A minibinder against an actinomycete transport-associated OB type 2 domain-containing protein

The target is a transport-associated OB type 2 domain-containing protein from Actinomycetes, and the sequence used may represent just one domain of it. All structures and outcomes below reflect how a predictive model sees the interface, and none has been measured in the laboratory.

Target sequence: MRATGTTTLLVTHDQAEAMTLASRVALLRDGVIRQHGTPRDLYLCPADHDVAAFVGDVTVLPATFRGDTADTPLGPVALRTRHDGEGLVLVRPEQLQPSVGGVEALVAAVEFQGTSGLVHLARAGDRYTARWTAHLLAAPGTTVRVRVHGPAVLVTDTASPDAVRSAAGPVRQDSNR

Starting design: MEVFVSEESVRFARRLLSELPDKPFYLPPLGEPVEEVAERFKQAVEEDPDWTIVDFEVSDDGLSASLVVRRN

Backbone model:
Amino acid sequence: MRATGTTTLLVTHDQAEAMTLASRVALLRDGVIRQHGTPRDLYLCPADHDVAAFVGDVTVLPATFRGDTADTPLGPVALRTRHDGEGLVLVRPEQLQPSVGGVEALVAAVEFQGTSGLVHLARAGDRYTARWTAHLLAAPGTTVRVRVHGPAVLVTDTASPDAVRSAAGPVRQDSNR
Amino acid sequence: MEVFVSEESVRFARRLLSELPDKPFYLPPLGEPVEEVAERFKQAVEEDPDWTIVDFEVSDDGLSASLVVRRN
């Protein structure tokens, strides 16, 4: 009987369950469904910082946008959509990787997790979290060079959709291009 | 924040349920209580004659609630 005409709505604060078991997720914020899609869609293309932070660890970087790339405190990053100006981008821990051409950072701490570890980096008074495979982990106290790999997610720097709507032309609900 | 779910979001969730009849649909609330959000969606389904509630449970830890529905 379940196979015909039945389905389940699961309302949960359990982020891990939602992201590992769901075929579809709809994130509710302030009484409104803000974004829906597969767990992968929400992870890779979150509509805003709140979605991004719910689905996993994320770093916000100030950015100067120059077409297909942006300049950030962690060096240049790629963009999925061309943009110019100033704003914020989001990057995930696995995007911040060792690279001979990267920026210097101090390894302040490592949280070993088996096949990988969280690496807490310090640079210019800020902290950043990276995720590296176990054999790439460096000891605390080591200086490494790092670079952001893959595209960063663009975030609008306005706090309110109403403020954005006062600009020229309509603003899309999803700003992750 | 009060437990508020917009009518648009309720209608949207009901549409997704009808499009995904054999797959669970996850709806994580940010900061809203799970049970109260789930009750709001349960109420919306009860008001719709096209649907029947088969089961409604809240987990012991309060982090999850399940609402099982059948299209009439």
């Amino acid at each position: 009987m379940r196979a015909t005409g039945t389905t389940t709505l699961l309302v949960t604060h359990d982020q891990a369950e939602a992201m590992t078991l769901a075929s579809r997720v709809a994130l509710l914020r302030d009484g409104v469904i803000r974004q829906h899609g597969t767990p992968r869609d929400l992870y890779l293309c979150p509509a805003d910082h709140d979605v991004a932070a719910f689905v996993g660890d994320v770093t916000v970087l100030p950015a100067t946008f120059r077409g297909d790339t942006a300049d950030t405190p962690l060096g240049p990053v790629a963009l999925r959509t061309r943009h110019d100006g100033e704003g914020l981008v989001l990057v995930r821990p696995e995007q911040l990787q060792p690279s001979v051409g990267g920026v210097e950072a101090l390894v302040a701490a490592v949280e070993f997790q088996g096949t990988s570890g969280l690496v807490h980096l310090a640079r210019a008074g800020d902290r950043y979290t990276a995720r590296w495979t176990a054999h790439l982990l460096a000891a605390p106290g080591t200086t490494v060079r790092v670079r952001v790999h893959g595209p960063a997610v663009l975030v609008t720097d306005t706090a309110s959709p109403d403020a954005v709507r006062s600009a020229a032309g309509p603003v899309r609900q999803d700003s992750n291009r | 924040m009060e437990v508020f779910v917009s009518e648009e979001s309720v209608r949207f969730a009901r549409r997704l349920l009808s499009e995904l009849p054999d797959k669970p649909f996850y709806l994580p609330p940010l900061g809203e209580p799970v049970e109260e959000v789930a009750e709001r969606f349960k109420q919306a389904v009860e008001e719709d004659p096209d649907w029947t509630i088969v089961d409604f449970e809240v987990s012991d830890d309060g982090l999850s609630a399940s609402l099982v529905v059948r299209r009439n």

The 72-residue binder holds the target's strand from Thr7 to Thr12 between two of its own. Its first strand, Phe25 to Pro29, also forms backbone hydrogen bonds with target Arg24, Ala26 and Leu28, while its third pairs with target Thr7, Leu9 and Val11. The binder's second helix covers target Leu9 and Val11, and its first helix and N-terminal loop lie against target Gly31, Ile33 and His36. Each mutant is compared with the baseline, the best design up to that point, which is initially this one.

1. Val34Phe is strongly disfavored by the calculation. In the baseline, Val34 of the binder's second helix rests against target Val11, Thr12 and His13. The mutant has no reliably modelled binding position, so its contacts cannot be described. A space that suits valine is probably too tight for an aromatic ring.

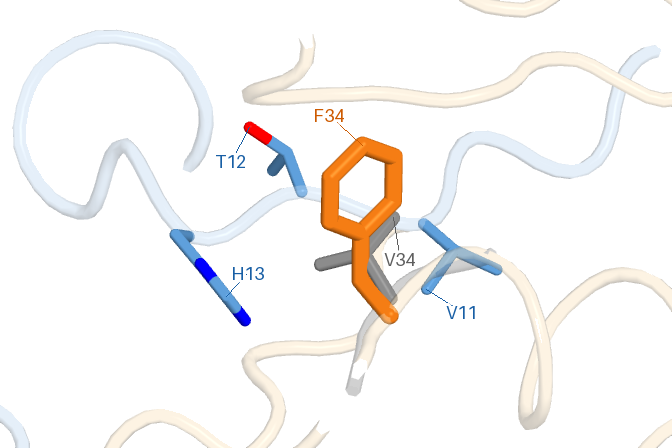
Val34Phe beside target Val11, Thr12 and His13, with the old side chain in gray, the new one in orange and target residues in blue. The close-ups each come from a single predicted structure, whose polar contacts are dashed; some don't hold up in repeat predictions, and the text doesn't count them.

2. Ala65Ile is predicted to impair binding severely. Ala65, in the binder's third strand, forms a backbone hydrogen bond with target Val11, and the isoleucine mutant cannot be placed with confidence. Isoleucine generally suits strands, so the likelier problem is its bulk where the two backbones must come close.

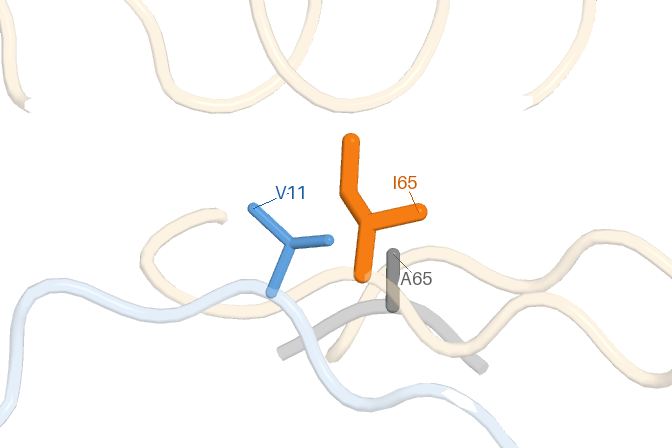
Ala65Ile with target Val11.

3. With Val37Trp, the modelled interface deteriorates sharply. Val37, in the binder's second helix, touches target Val11 and Leu28, whereas the mutant yields no dependable complex. Tryptophan is also nonpolar but much larger, and may wedge the helix away from these strands. The starting design remains the baseline.

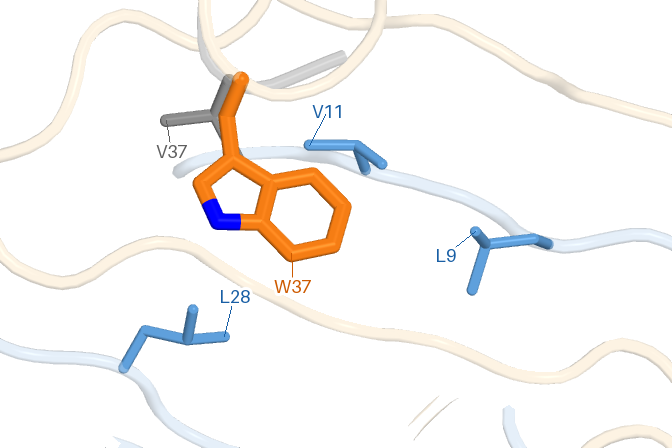
Val37Trp with target Leu9, Val11 and Leu28.

4. Tyr26Glu/Pro33Ala/Leu63Lys/Arg71Asn is heavily disfavored by the calculation, and its placement is uncertain. Tyr26, in the binder's first strand, normally lies among target Leu10, Glu17, Ala18, Leu21, Ala22 and Val25. Glutamate would bring negative charge into a largely nonpolar site that already has an acidic neighbor. Binder Leu63 bonds through its backbone to target Thr12 and His13, while binder Pro33 and Arg71 have little or no contact. Losing the tyrosine is a plausible cause, though the four mutations cannot be separated.

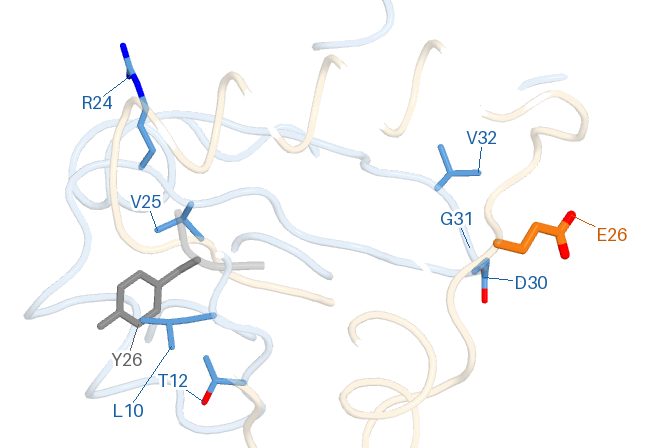
Tyr26Glu, laid onto the earlier design's pose, with target residues including Leu10, Thr12, Arg24 and Val25.

5. Leu16Ser/Tyr26Trp/Pro29Arg/Leu67Ile is predicted to impair binding greatly, leaving no trustworthy arrangement of the chains. Tryptophan may overfill the site of binder Tyr26, and arginine puts a long, charged side chain where binder Pro29 sits against target Val11 and His13. Isoleucine changes the shape of binder Leu67 beside target Leu9, while binder Leu16 only grazes target His36. Several of these mutations could contribute.

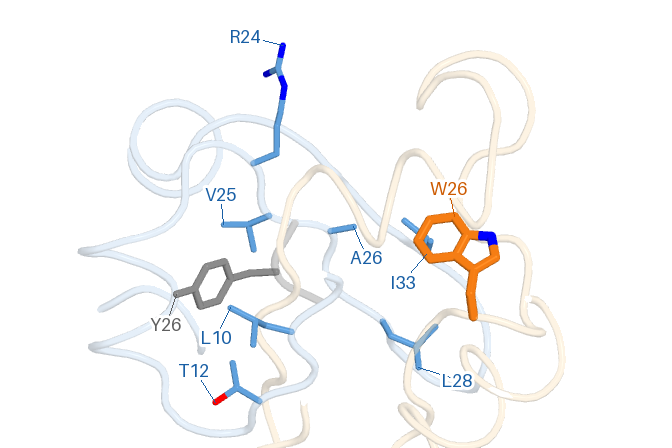
Tyr26Trp, laid onto the earlier design's pose, with target residues including Leu10, Val25, Ala26 and Leu28.

6. The modelled interface deteriorates markedly with Val5Leu/Ser6Ala/Phe12Val/Ala65Gly. In the baseline, binder Val5 touches target Leu28, Ser6 hydrogen-bonds to target Gly31, Phe12 covers target Ile33 and His36, and Ala65 pairs with target Val11. The mutations remove a hydroxyl, shrink a nonpolar contact and put flexible glycine into a pairing strand. With no credible model of the complex, it is unclear which matters most.

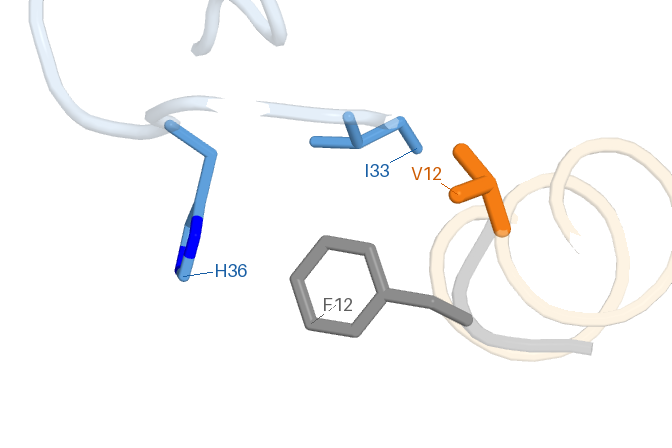
Phe12Val, laid onto the earlier design's pose, with target Ile33 and His36.

7. Ser9Val/Phe12Thr/Tyr26Val/Val68Tyr is disfavored by the calculation. In the binder's first helix, Val9 gains nonpolar contacts but cannot keep serine's hydrogen bond to the backbone of target Ile33, and Thr12 no longer reaches target His36. Binder Val26 leaves the tyrosine's site for target Leu9, Val11 and Leu28, and its backbone partners change from Arg24 and Ala26 to Leu10 and Thr12. This suggests that the strand has slipped out of register, a cost that binder Tyr68's new hydrogen bond to target Arg2 apparently does not offset.

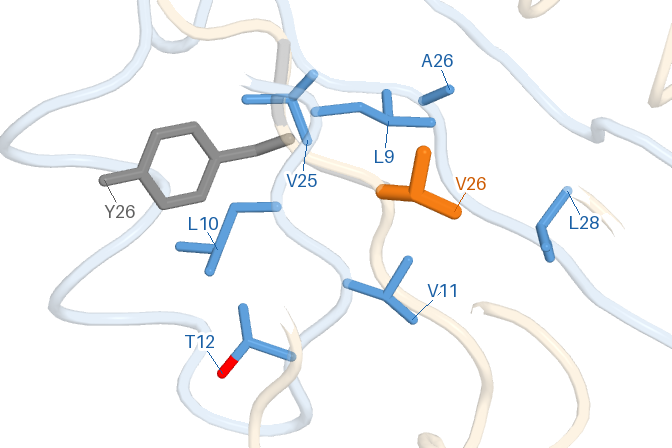
Tyr26Val with target residues including Leu9, Leu10, Val11, Thr12 and Leu28.

8. Leu16Glu/Phe25Tyr/Leu27Val/Pro28Ile is predicted to improve binding. In the binder's first strand, Ile28 keeps proline's contacts with target Val25, Leu27 and Phe54, and adds contact with Ala18 and a backbone hydrogen bond with Ala26. Unlike proline, isoleucine has a backbone NH to donate. Binder Val27 adds a backbone bond with target Thr12, Tyr25 keeps phenylalanine's contacts, and Glu16 only brushes target Arg24. Fuller strand pairing is a reasonable explanation, although no single mutation can be credited. All four enter the new baseline.

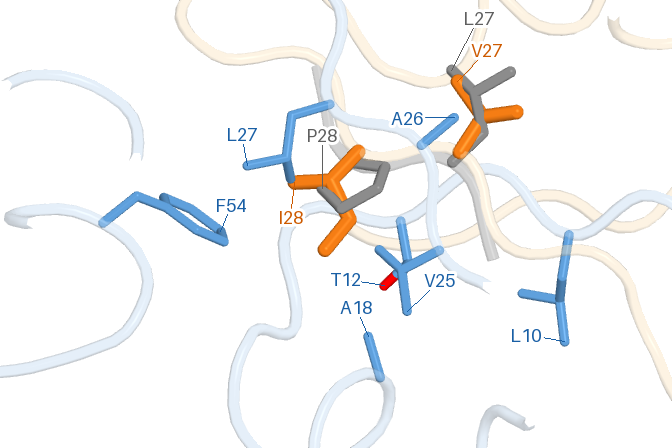
Pro28Ile and Leu27Val with target residues including Thr12, Ala18, Val25, Ala26, Leu27 and Phe54.

9. With Ser9Trp/Phe12Met/Leu20Trp/Leu63His, the modelled interface deteriorates. Binder Trp9 reaches target Leu28 but gives up serine's hydrogen bonds to the backbone of target Gly31 and Ile33. Binder Val27, Glu32 and Phe41 all lose touch with that same leucine, perhaps displaced by the large ring. Binder Trp20 makes only glancing contact with target Arg24, against which leucine rested, while Met12 and His63 preserve their predecessors' contacts. The baseline stands.

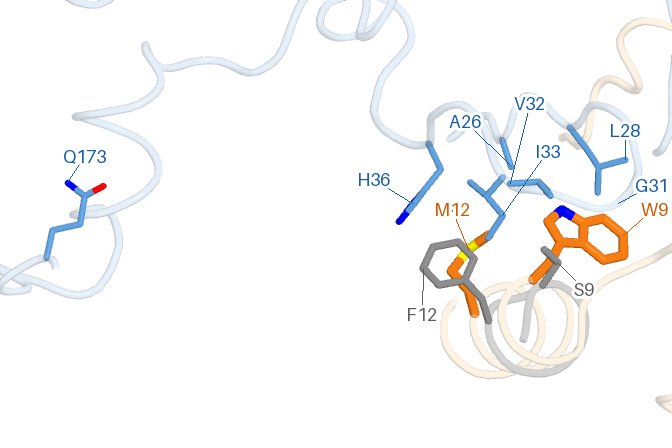
Ser9Trp and Phe12Met with target residues including Leu28, Gly31, Ile33 and His36.

10. Leu63Ser leaves predicted binding essentially unchanged. This binder loop residue holds target Thr12 and His13 through its backbone, and serine makes the same bonds. Despite small contact shifts elsewhere, the leucine side chain seems dispensable. The mutation is not carried forward.

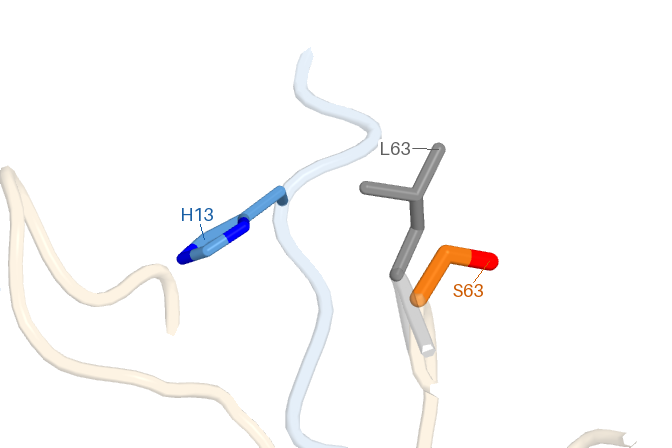
Leu63Ser with target His13.

11. The calculation is about indifferent to Glu32Ala. In this binder loop, alanine keeps the backbone bond to target His13 but loses glutamate's contacts with target Leu28 and Arg29 and its hydrogen bonds to the backbone of Asp30 and Gly31. It also removes a negative charge close to target Asp30, so lost attraction and relieved repulsion may cancel. The baseline retains Glu32.

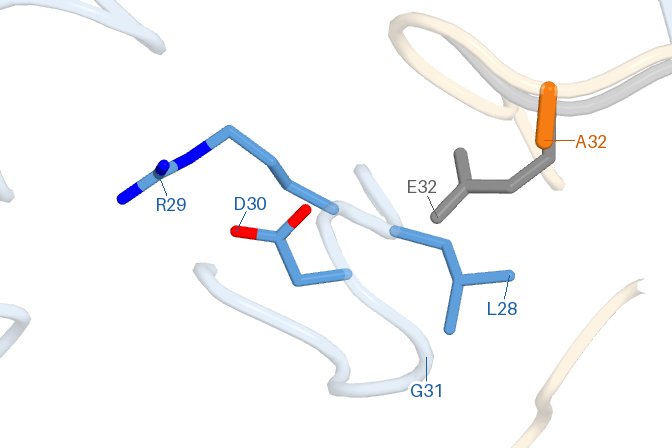
Glu32Ala with target Leu28, Arg29, Asp30 and Gly31.

12. Val5Arg is predicted to impair binding. Valine, in the binder's N-terminal loop, only lightly touches target Leu28 and Gly31. Arginine lies against target Asp30 and Gly31 and hydrogen-bonds to the Asp30 backbone, but forms no salt bridge. Meanwhile binder Phe4 loses its contact with target Gly31, and Ser6 its hydrogen bonds there. The new bond appears to cost more in disturbed neighbors than it gains, and valine stays.

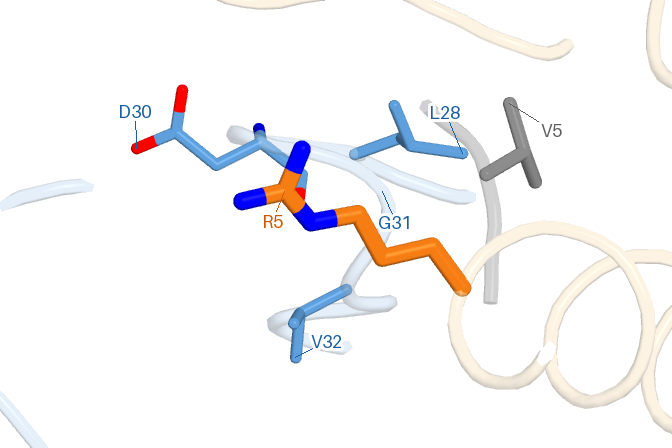
Val5Arg with target Leu28, Asp30, Gly31 and Val32.

13. The modelled interface holds roughly steady with Leu67Gln. Glutamine preserves the backbone bond between the binder's third strand and target Leu9, and also lies against that residue. Main-chain pairing seems to matter more here than a nonpolar side chain. With no clear gain, the baseline keeps leucine.

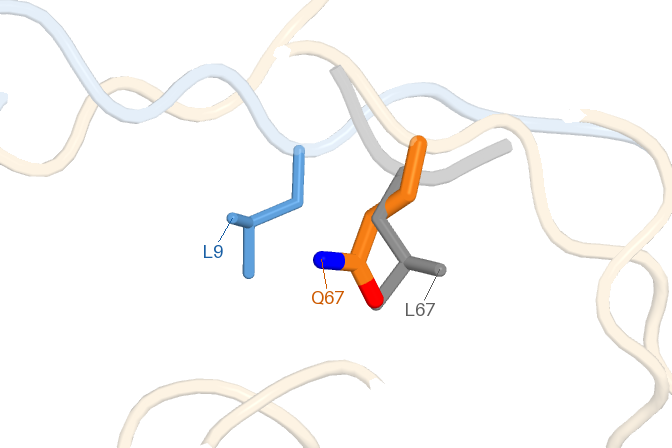
Leu67Gln with target Leu9.

14. Phe12Ile is favored by the calculation. Like phenylalanine, isoleucine in the binder's first helix contacts target Ile33 and His36. Nearby, binder Glu16 gains a hydrogen bond to His36, although a few contacts elsewhere lapse, including binder Pro29's bond to target His13. Isoleucine may let the helix settle better, but the contacts do not fully explain the gain. Valine, threonine and methionine at this position appeared only in disfavored combinations, which say little about their own merits. This mutant becomes the baseline.

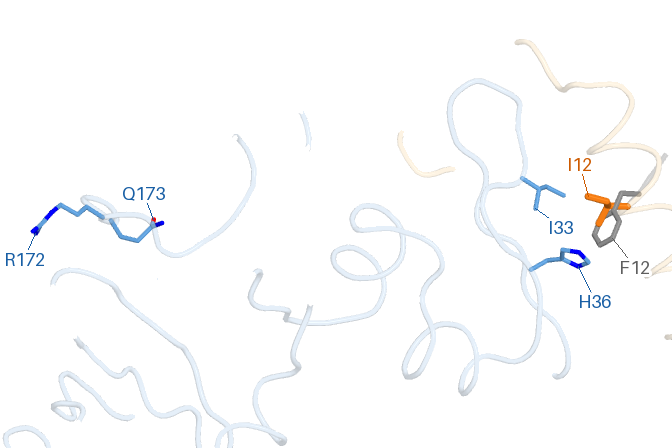
Phe12Ile with target Ile33, His36, Arg172 and Gln173.

15. Leu20Asn/Tyr25Glu/Val27Met/Asn72Asp is predicted to impair binding. Binder Asn20 loses leucine's contact with target Arg24 and its backbone bond to Thr7. Binder Glu25 keeps its strand pairing but trades the ring's contacts with target Arg24, Val25 and Ala26 for Leu9 and His36. It hydrogen-bonds to that histidine, while binder Glu16 ceases to. Binder Met27 lacks valine's contact with target Leu28, and position 72 stays clear of the target. Reduced nonpolar packing is a likely cause, though it cannot be assigned to one mutation.

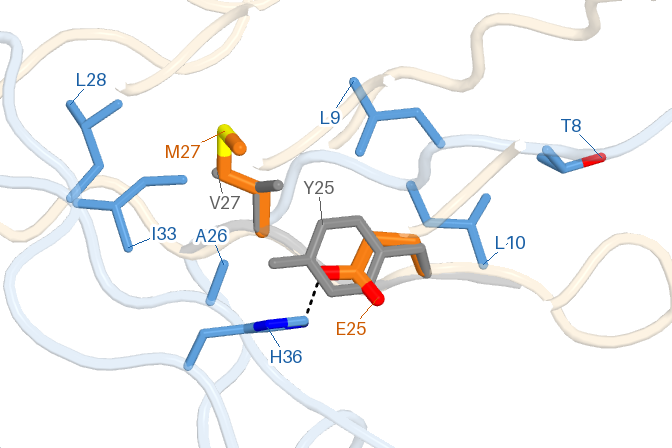
Tyr25Glu and Val27Met with target residues including Leu9, Ala26, Leu28 and His36.

The best design overall is mutant 14, which carries Phe12Ile/Leu16Glu/Phe25Tyr/Leu27Val/Pro28Ile relative to the start. It is strongly favored over the starting design, and its interface is predicted with confidence. In this model, binder Glu16 forms a salt bridge with target Arg24 as well as its hydrogen bond to His36.

Final design: MEVFVSEESVRIARRELSELPDKPYYVIPLGEPVEEVAERFKQAVEEDPDWTIVDFEVSDDGLSASLVVRRN

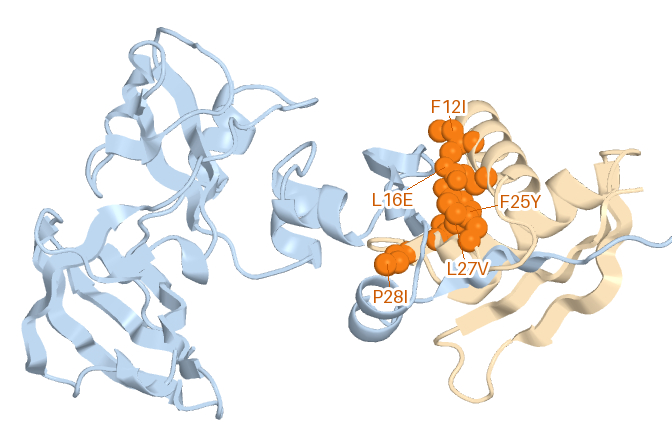
The whole final complex, with the target in pale blue, the binder in pale orange and side chains that differ from the start as orange spheres.

The predictions favor a binder that pairs its backbone closely with the target's strands at Thr7 to Thr12 and Arg24 to Leu28. Binder positions 25 to 29 carry much of this interface. The favored pattern has an aromatic residue at 25, tyrosine at 26 reaching toward target Glu17 and Ala18, and valine and isoleucine at 27 and 28, although these preferences come from combined mutations. At the edge, the models favor isoleucine at binder position 12 against target Ile33 and His36, with glutamate at 16, serines at 6 and 9 bonding to target backbone, and leucine at 20 beside target Arg24.

The clearest thing to avoid is added bulk around target Val11, where the predictions favor keeping the compact binder residues Val34, Val37 and Ala65. Arginine at binder position 5 is also disfavored. Binder positions 32, 63 and 67, which keep their backbone bonds when changed, tolerate alanine, serine and glutamine respectively with little predicted effect.